# Mutating a nanobody against a bacterial DUF6883 protein

The target was a bacterial DUF6883 domain-containing protein.

Target sequence: MKLPAAERAVIESAKIRDYLLSTSHPVGRFKAPFFASLGYTSANWHRLEADLRDLAISGDTEPGHDSPYGQKYEIRGTLKSPSGKLAEVVTIWIILFGGDVPQFVTAFPGETT

Starting nanobody, numbered sequentially along the chain: EVQLVESGGGLVRAGGSLRLSCAASLRTLTSSNFIMGWFRQDPGKEREFVAAILWSGGDTSYPDSVKGRFTISKDNARNAVYLQMNNLKPEDTAVYYCAVLRYGSFDKYLQDYWGQGTQVTVSS

All structures and effects described here were computed, by comparing predicted interfaces, and none was measured.

1. G104I placed a branched side chain on the binder's CDR3, where the backbone of Gly104 hydrogen-bonded to the target's Tyr19. Predicted affinity decreased. The complex could not be modelled reliably, perhaps because isoleucine lacked room among its existing neighbours.

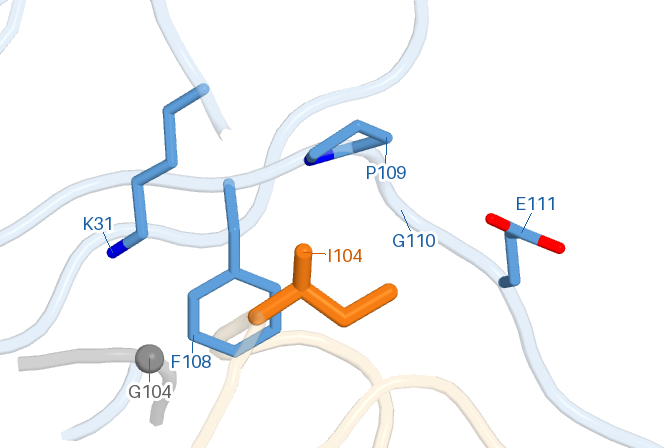
G104I overlaid on the earlier pose near target Lys31 and Phe108, with the old side chain gray, the new one orange and target residues blue. These views use one predicted model apiece and draw its polar contacts as dashes; the text goes by what most predictions agree on, which may be fewer bonds.

2. L110Y enlarged a CDR3 leucine that rested against Val105 in a target strand. The variant scored below the starting design, with an uncertain binding geometry. A rigid ring with a polar tip may have suited this nonpolar contact less well than leucine.

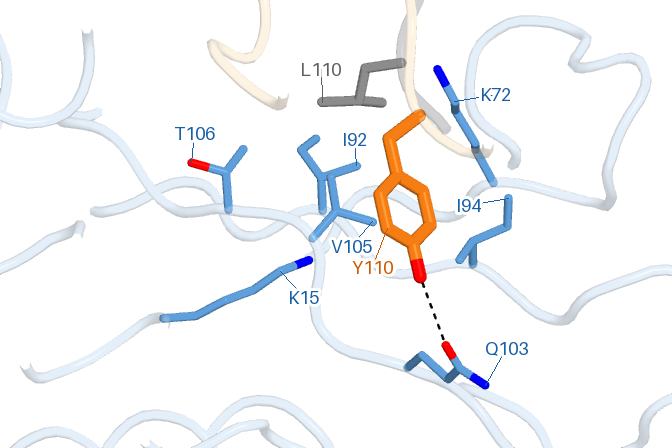
L110Y with target Lys15, Ile94 and Val105.

3. L54Y and T60W in CDR2 were combined with S105D in CDR3. Leu54 had touched the target's Phe30, the backbone of Thr60 had hydrogen-bonded to its Arg29, and Ser105 had lain against its Thr106. Predicted affinity fell, and no dependable pose emerged. Either the added bulk or the new charge could have been responsible.

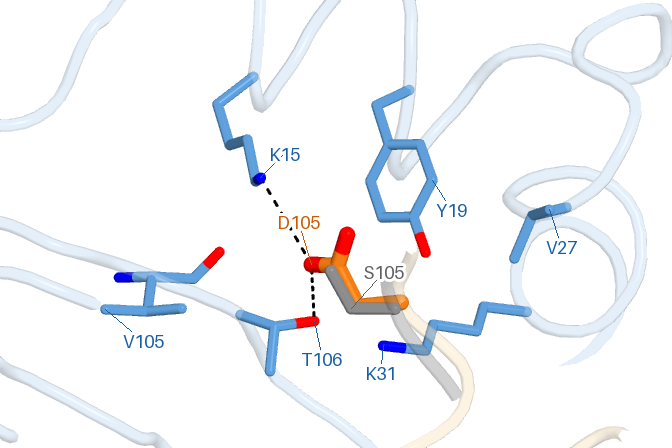
S105D with target Lys15, Val105 and Thr106.

4. T60I alone altered the CDR2 residue whose backbone bonded to target Arg29. It scored below the starting design and could not be placed with confidence. Isoleucine has the same backbone groups, so that contact did not explain the loss.

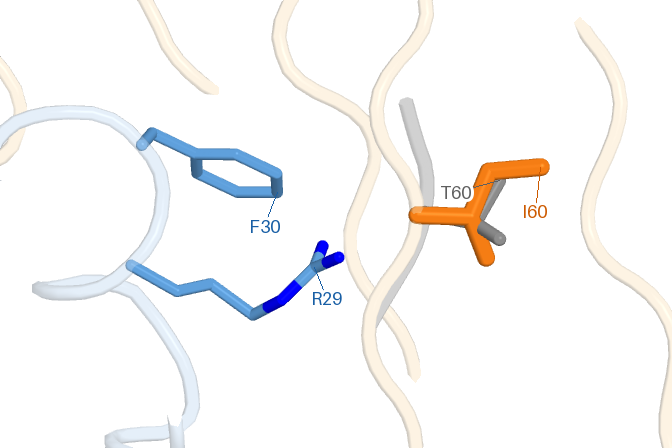
T60I overlaid on the earlier pose, with target Arg29 and Phe30.

5. L54V, G104L and Y109L changed the binder's contacts with target Phe30, with Tyr19, and with a patch formed by Tyr69, Ile94 and Leu96, respectively. Predicted affinity declined and the pose was unresolved, leaving the cost of each mutation unknown.

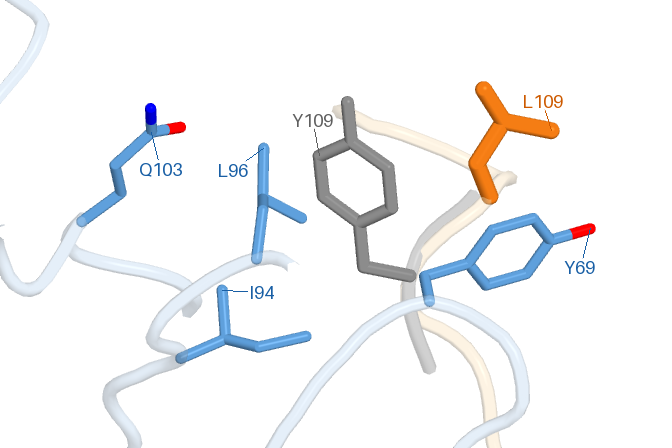
Y109L with target Tyr69, Ile94 and Leu96.

6. The next variant carried S61R, R102Q and Y109L. In CDR2, Ser61 had hydrogen-bonded to the backbone of target Pro26 and touched Phe30. In CDR3, Arg102 had bonded to target His65, and Tyr109 had covered the Tyr69 patch. The combination scored below the starting design, without a trustworthy pose. Arginine may have been too long to replace serine's short-range bond, although that mutation was not isolated.

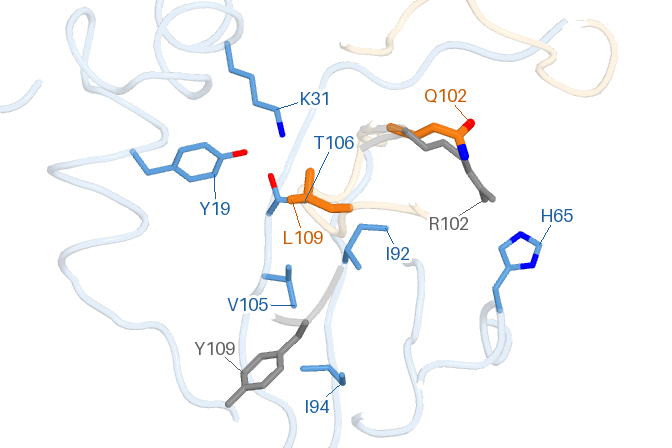
Y109L and R102Q overlaid on the earlier pose, with target His65, Ile92 and Ile94.

7. G104K put a long, positive side chain on the residue whose backbone bonded to target Tyr19. Predicted affinity dropped, and the arrangement of the complex was doubtful. Crowding or repulsion from the target's nearby Lys31 were plausible causes.

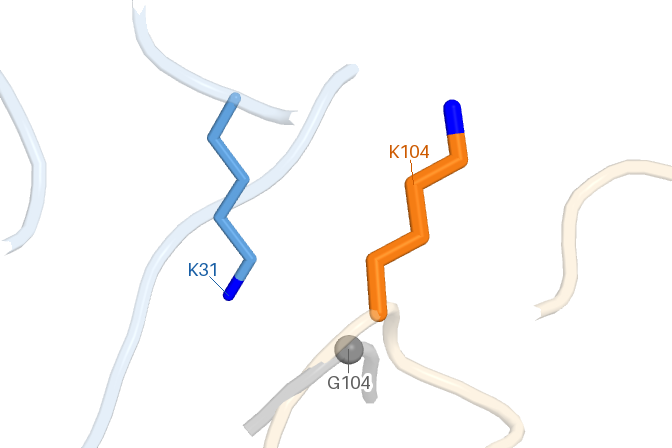
G104K with target Lys31.

8. L54V, now alone, shortened the CDR2 side chain that met Phe30 in a target helix. The result scored below the starting design and lacked a reliable pose. Given that the tyrosine-containing variant had also lost ground, leucine's reach and shape may have suited this ring.

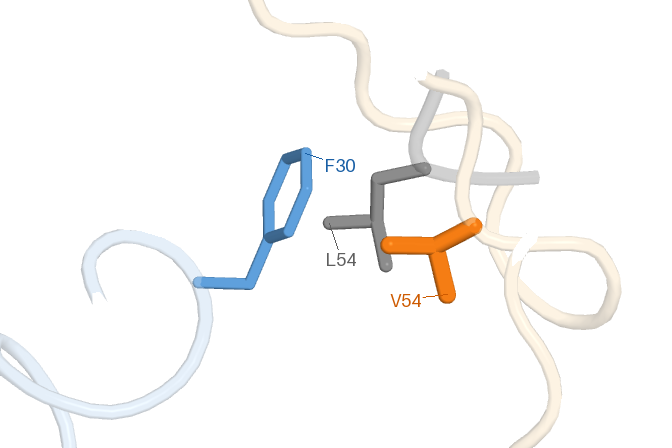
L54V with target Phe30.

9. N33T and I35A in CDR1 accompanied Y109S. Asn33 had contacted target Phe108, Ile35 had leaned on Val27 and Phe30, and Tyr109 had covered Tyr69, Ile94 and Leu96. Predicted affinity decreased, with no well-defined complex. Nonpolar surface had probably been removed with nothing to replace it.

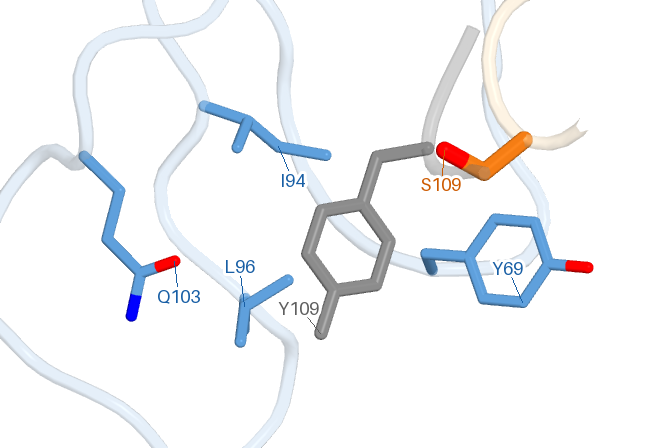
Y109S overlaid on the earlier pose, with target Tyr69, Ile94 and Leu96.

10. Y109W gave the binder a larger ring over the target's Tyr69, Ile94 and Leu96. Predicted affinity increased, and this variant became the working design. Trp109 kept all three contacts, reached target Gln103 and formed a backbone hydrogen bond to target Ser67. The broader indole probably covered this largely hydrophobic patch more fully.

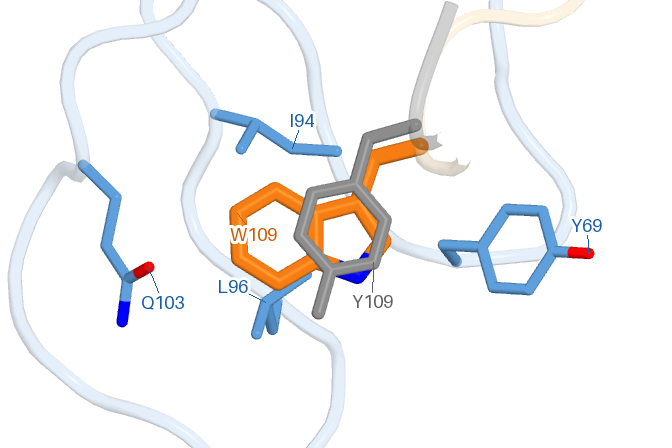
Y109W with target Tyr69, Ile94, Leu96 and Gln103.

11. D59L, S61G and G104I were added to the working design. Asp59 and Ser61 had both touched target Phe30, Ser61 had also bonded to the Pro26 backbone, and Gly104 had bonded to Tyr19. The variant scored far below the working design and had no credible pose. Losing the serine hydroxyl may have contributed, as may crowding around the isoleucine.

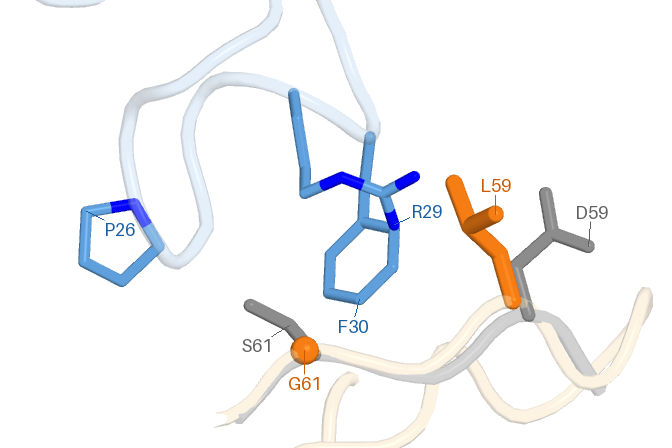
S61G and D59L overlaid on the earlier pose, with target Pro26, Arg29 and Phe30.

12. T30D introduced a negative charge in CDR1, where Thr30 only grazed the target's Glu111. Predicted affinity went down and the pose became uncertain. The two carboxylates may have repelled each other, though so slight a contact was thin evidence.

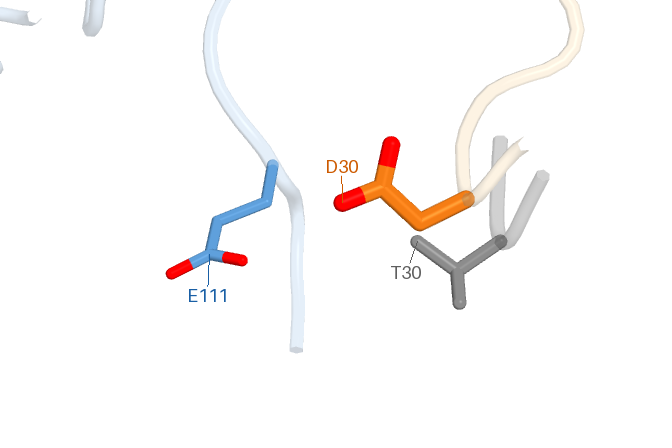
T30D with target Glu111.

13. S61G, G104I and W109S were made together. The original residues had hydrogen-bonded to target Pro26, Tyr19 and Ser67, respectively, and Trp109 had also spanned the Tyr69 patch. Predicted affinity fell steeply, and no convincing complex was obtained. This variant shared S61G and G104I with variant 11, suggesting that the pair was poorly tolerated.

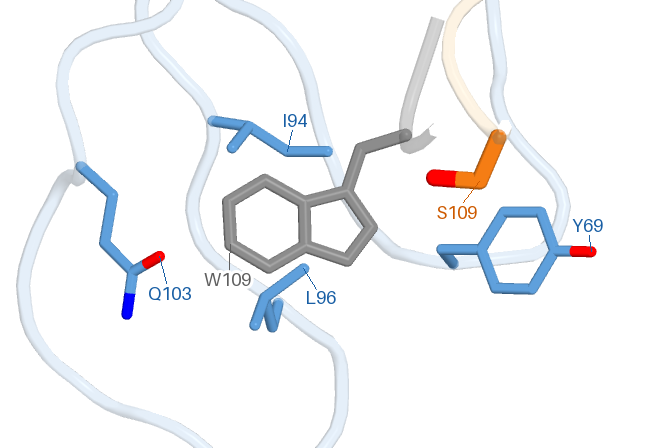
W109S with target Tyr69, Ile94 and Leu96.

14. I35A was combined with G104I and W109S. Ile35 had touched target Val27 and Phe30, Gly104 had bonded to Tyr19, and Trp109 had covered the Tyr69 patch while bonding to Ser67. The variant scored above the working design and replaced it, carrying all three mutations forward. Ala35 made no consistent contact, but Ile104 now met the target's Val27, Phe30 and Lys31 and retained the Tyr19 bond. Ser109 kept the Ser67 bond and touched only Ile94 of the patch, while Ser61 gained contact with target Arg29.

Because Ile104 took over both partners of Ile35, the alanine may have made room for it. This would fit the losses in every earlier variant that enlarged residue 104 while retaining Ile35, and in variant 9, which shrank residue 35 while retaining Gly104. The pair was never tested alone, however, so no single mutation could be credited.

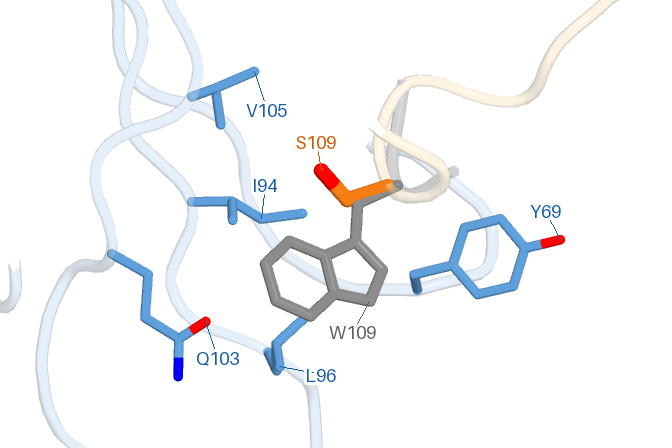
W109S with target Tyr69, Ile94, Leu96 and Val105.

15. D107K, S109I and Q111Y all lay in CDR3. Asp107 had formed a salt bridge with target Lys15, Ser109 had contacted Ser67 and Ile94, and Gln111 had rested on Pro68. Predicted affinity decreased sharply, and the binder could not be positioned reliably. Reversing the charge facing Lys15 was the likeliest cause, although the other mutations may have contributed.

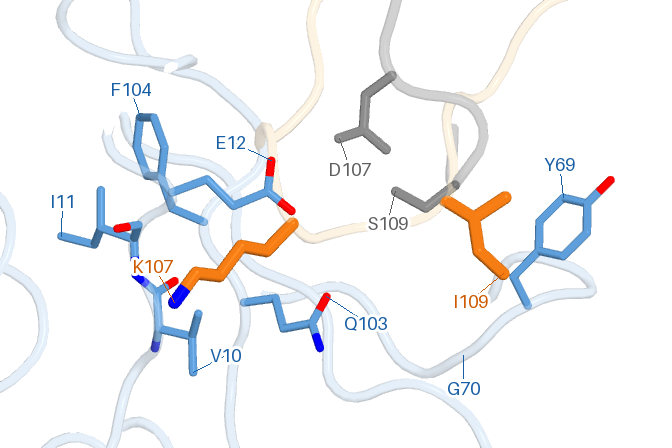
S109I and D107K overlaid on the earlier pose, with target Glu12, Tyr69 and Gln103.

16. F106M exchanged a CDR3 ring that lay along the target loop of His25, Pro26 and Val27 for a flexible, unbranched side chain. Predicted affinity rose substantially, and the mutation was kept. Met106 touched Pro26 and Val27 but no longer His25, so added contacts did not explain the gain. Methionine may have fitted more easily beside Ile104, which also touched Val27.

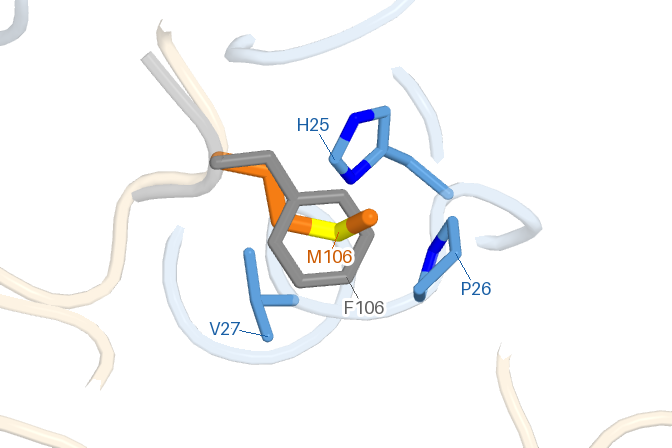
F106M with target His25, Pro26 and Val27.

Variant 16 was the best overall. It differed from the starting design by I35A, G104I, F106M and Y109S, scored far above it and had a confidently predicted interface.

Final sequence: EVQLVESGGGLVRAGGSLRLSCAASLRTLTSSNFAMGWFRQDPGKEREFVAAILWSGGDTSYPDSVKGRFTISKDNARNAVYLQMNNLKPEDTAVYYCAVLRYISMDKSLQDYWGQGTQVTVSS

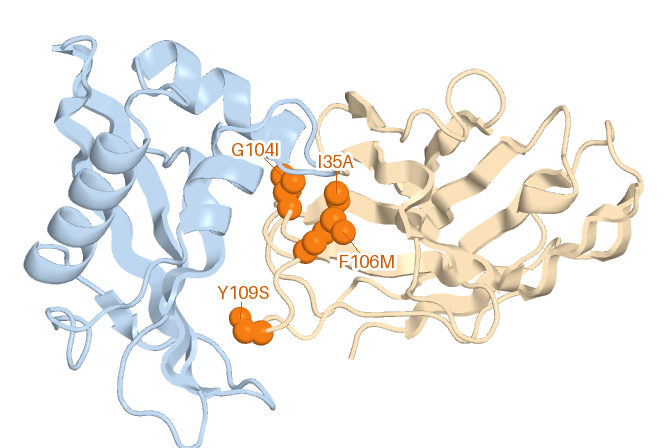
The final complex, with the target pale blue, the binder pale orange and the side chains that differ from the start as orange spheres.

The predictions favored well-fitted nonpolar side chains around the target's Pro26, Val27 and Phe30: leucine at binder position 54, methionine at 106, and isoleucine at 104 when accompanied by alanine at 35. On the target's strands, the binder's Tyr103 covered Ile92, Thr106 and Phe108, and its Leu110 met Val105. Position 109 depended on context, since tryptophan improved on tyrosine but serine sufficed in the best design.

The modelled polar anchors were a small hydroxyl side chain at binder position 61 for the backbone of target Pro26, an acid at 107 for Lys15, and backbone bonds from 103 and 104 to Lys31 and Tyr19. The predictions argued against enlarging residue 104 while Ile35 remained, shortening Leu54, placing tyrosine at 110 or isoleucine at 60, and bringing like charges near the target's Lys15, Lys31 or Glu111. The evidence at positions 61 and 107 came only from combined mutations, and some like-charge pairs were tolerated, since the final binder's Lys67 and Arg102 lay near the target's Arg29 and Lys72.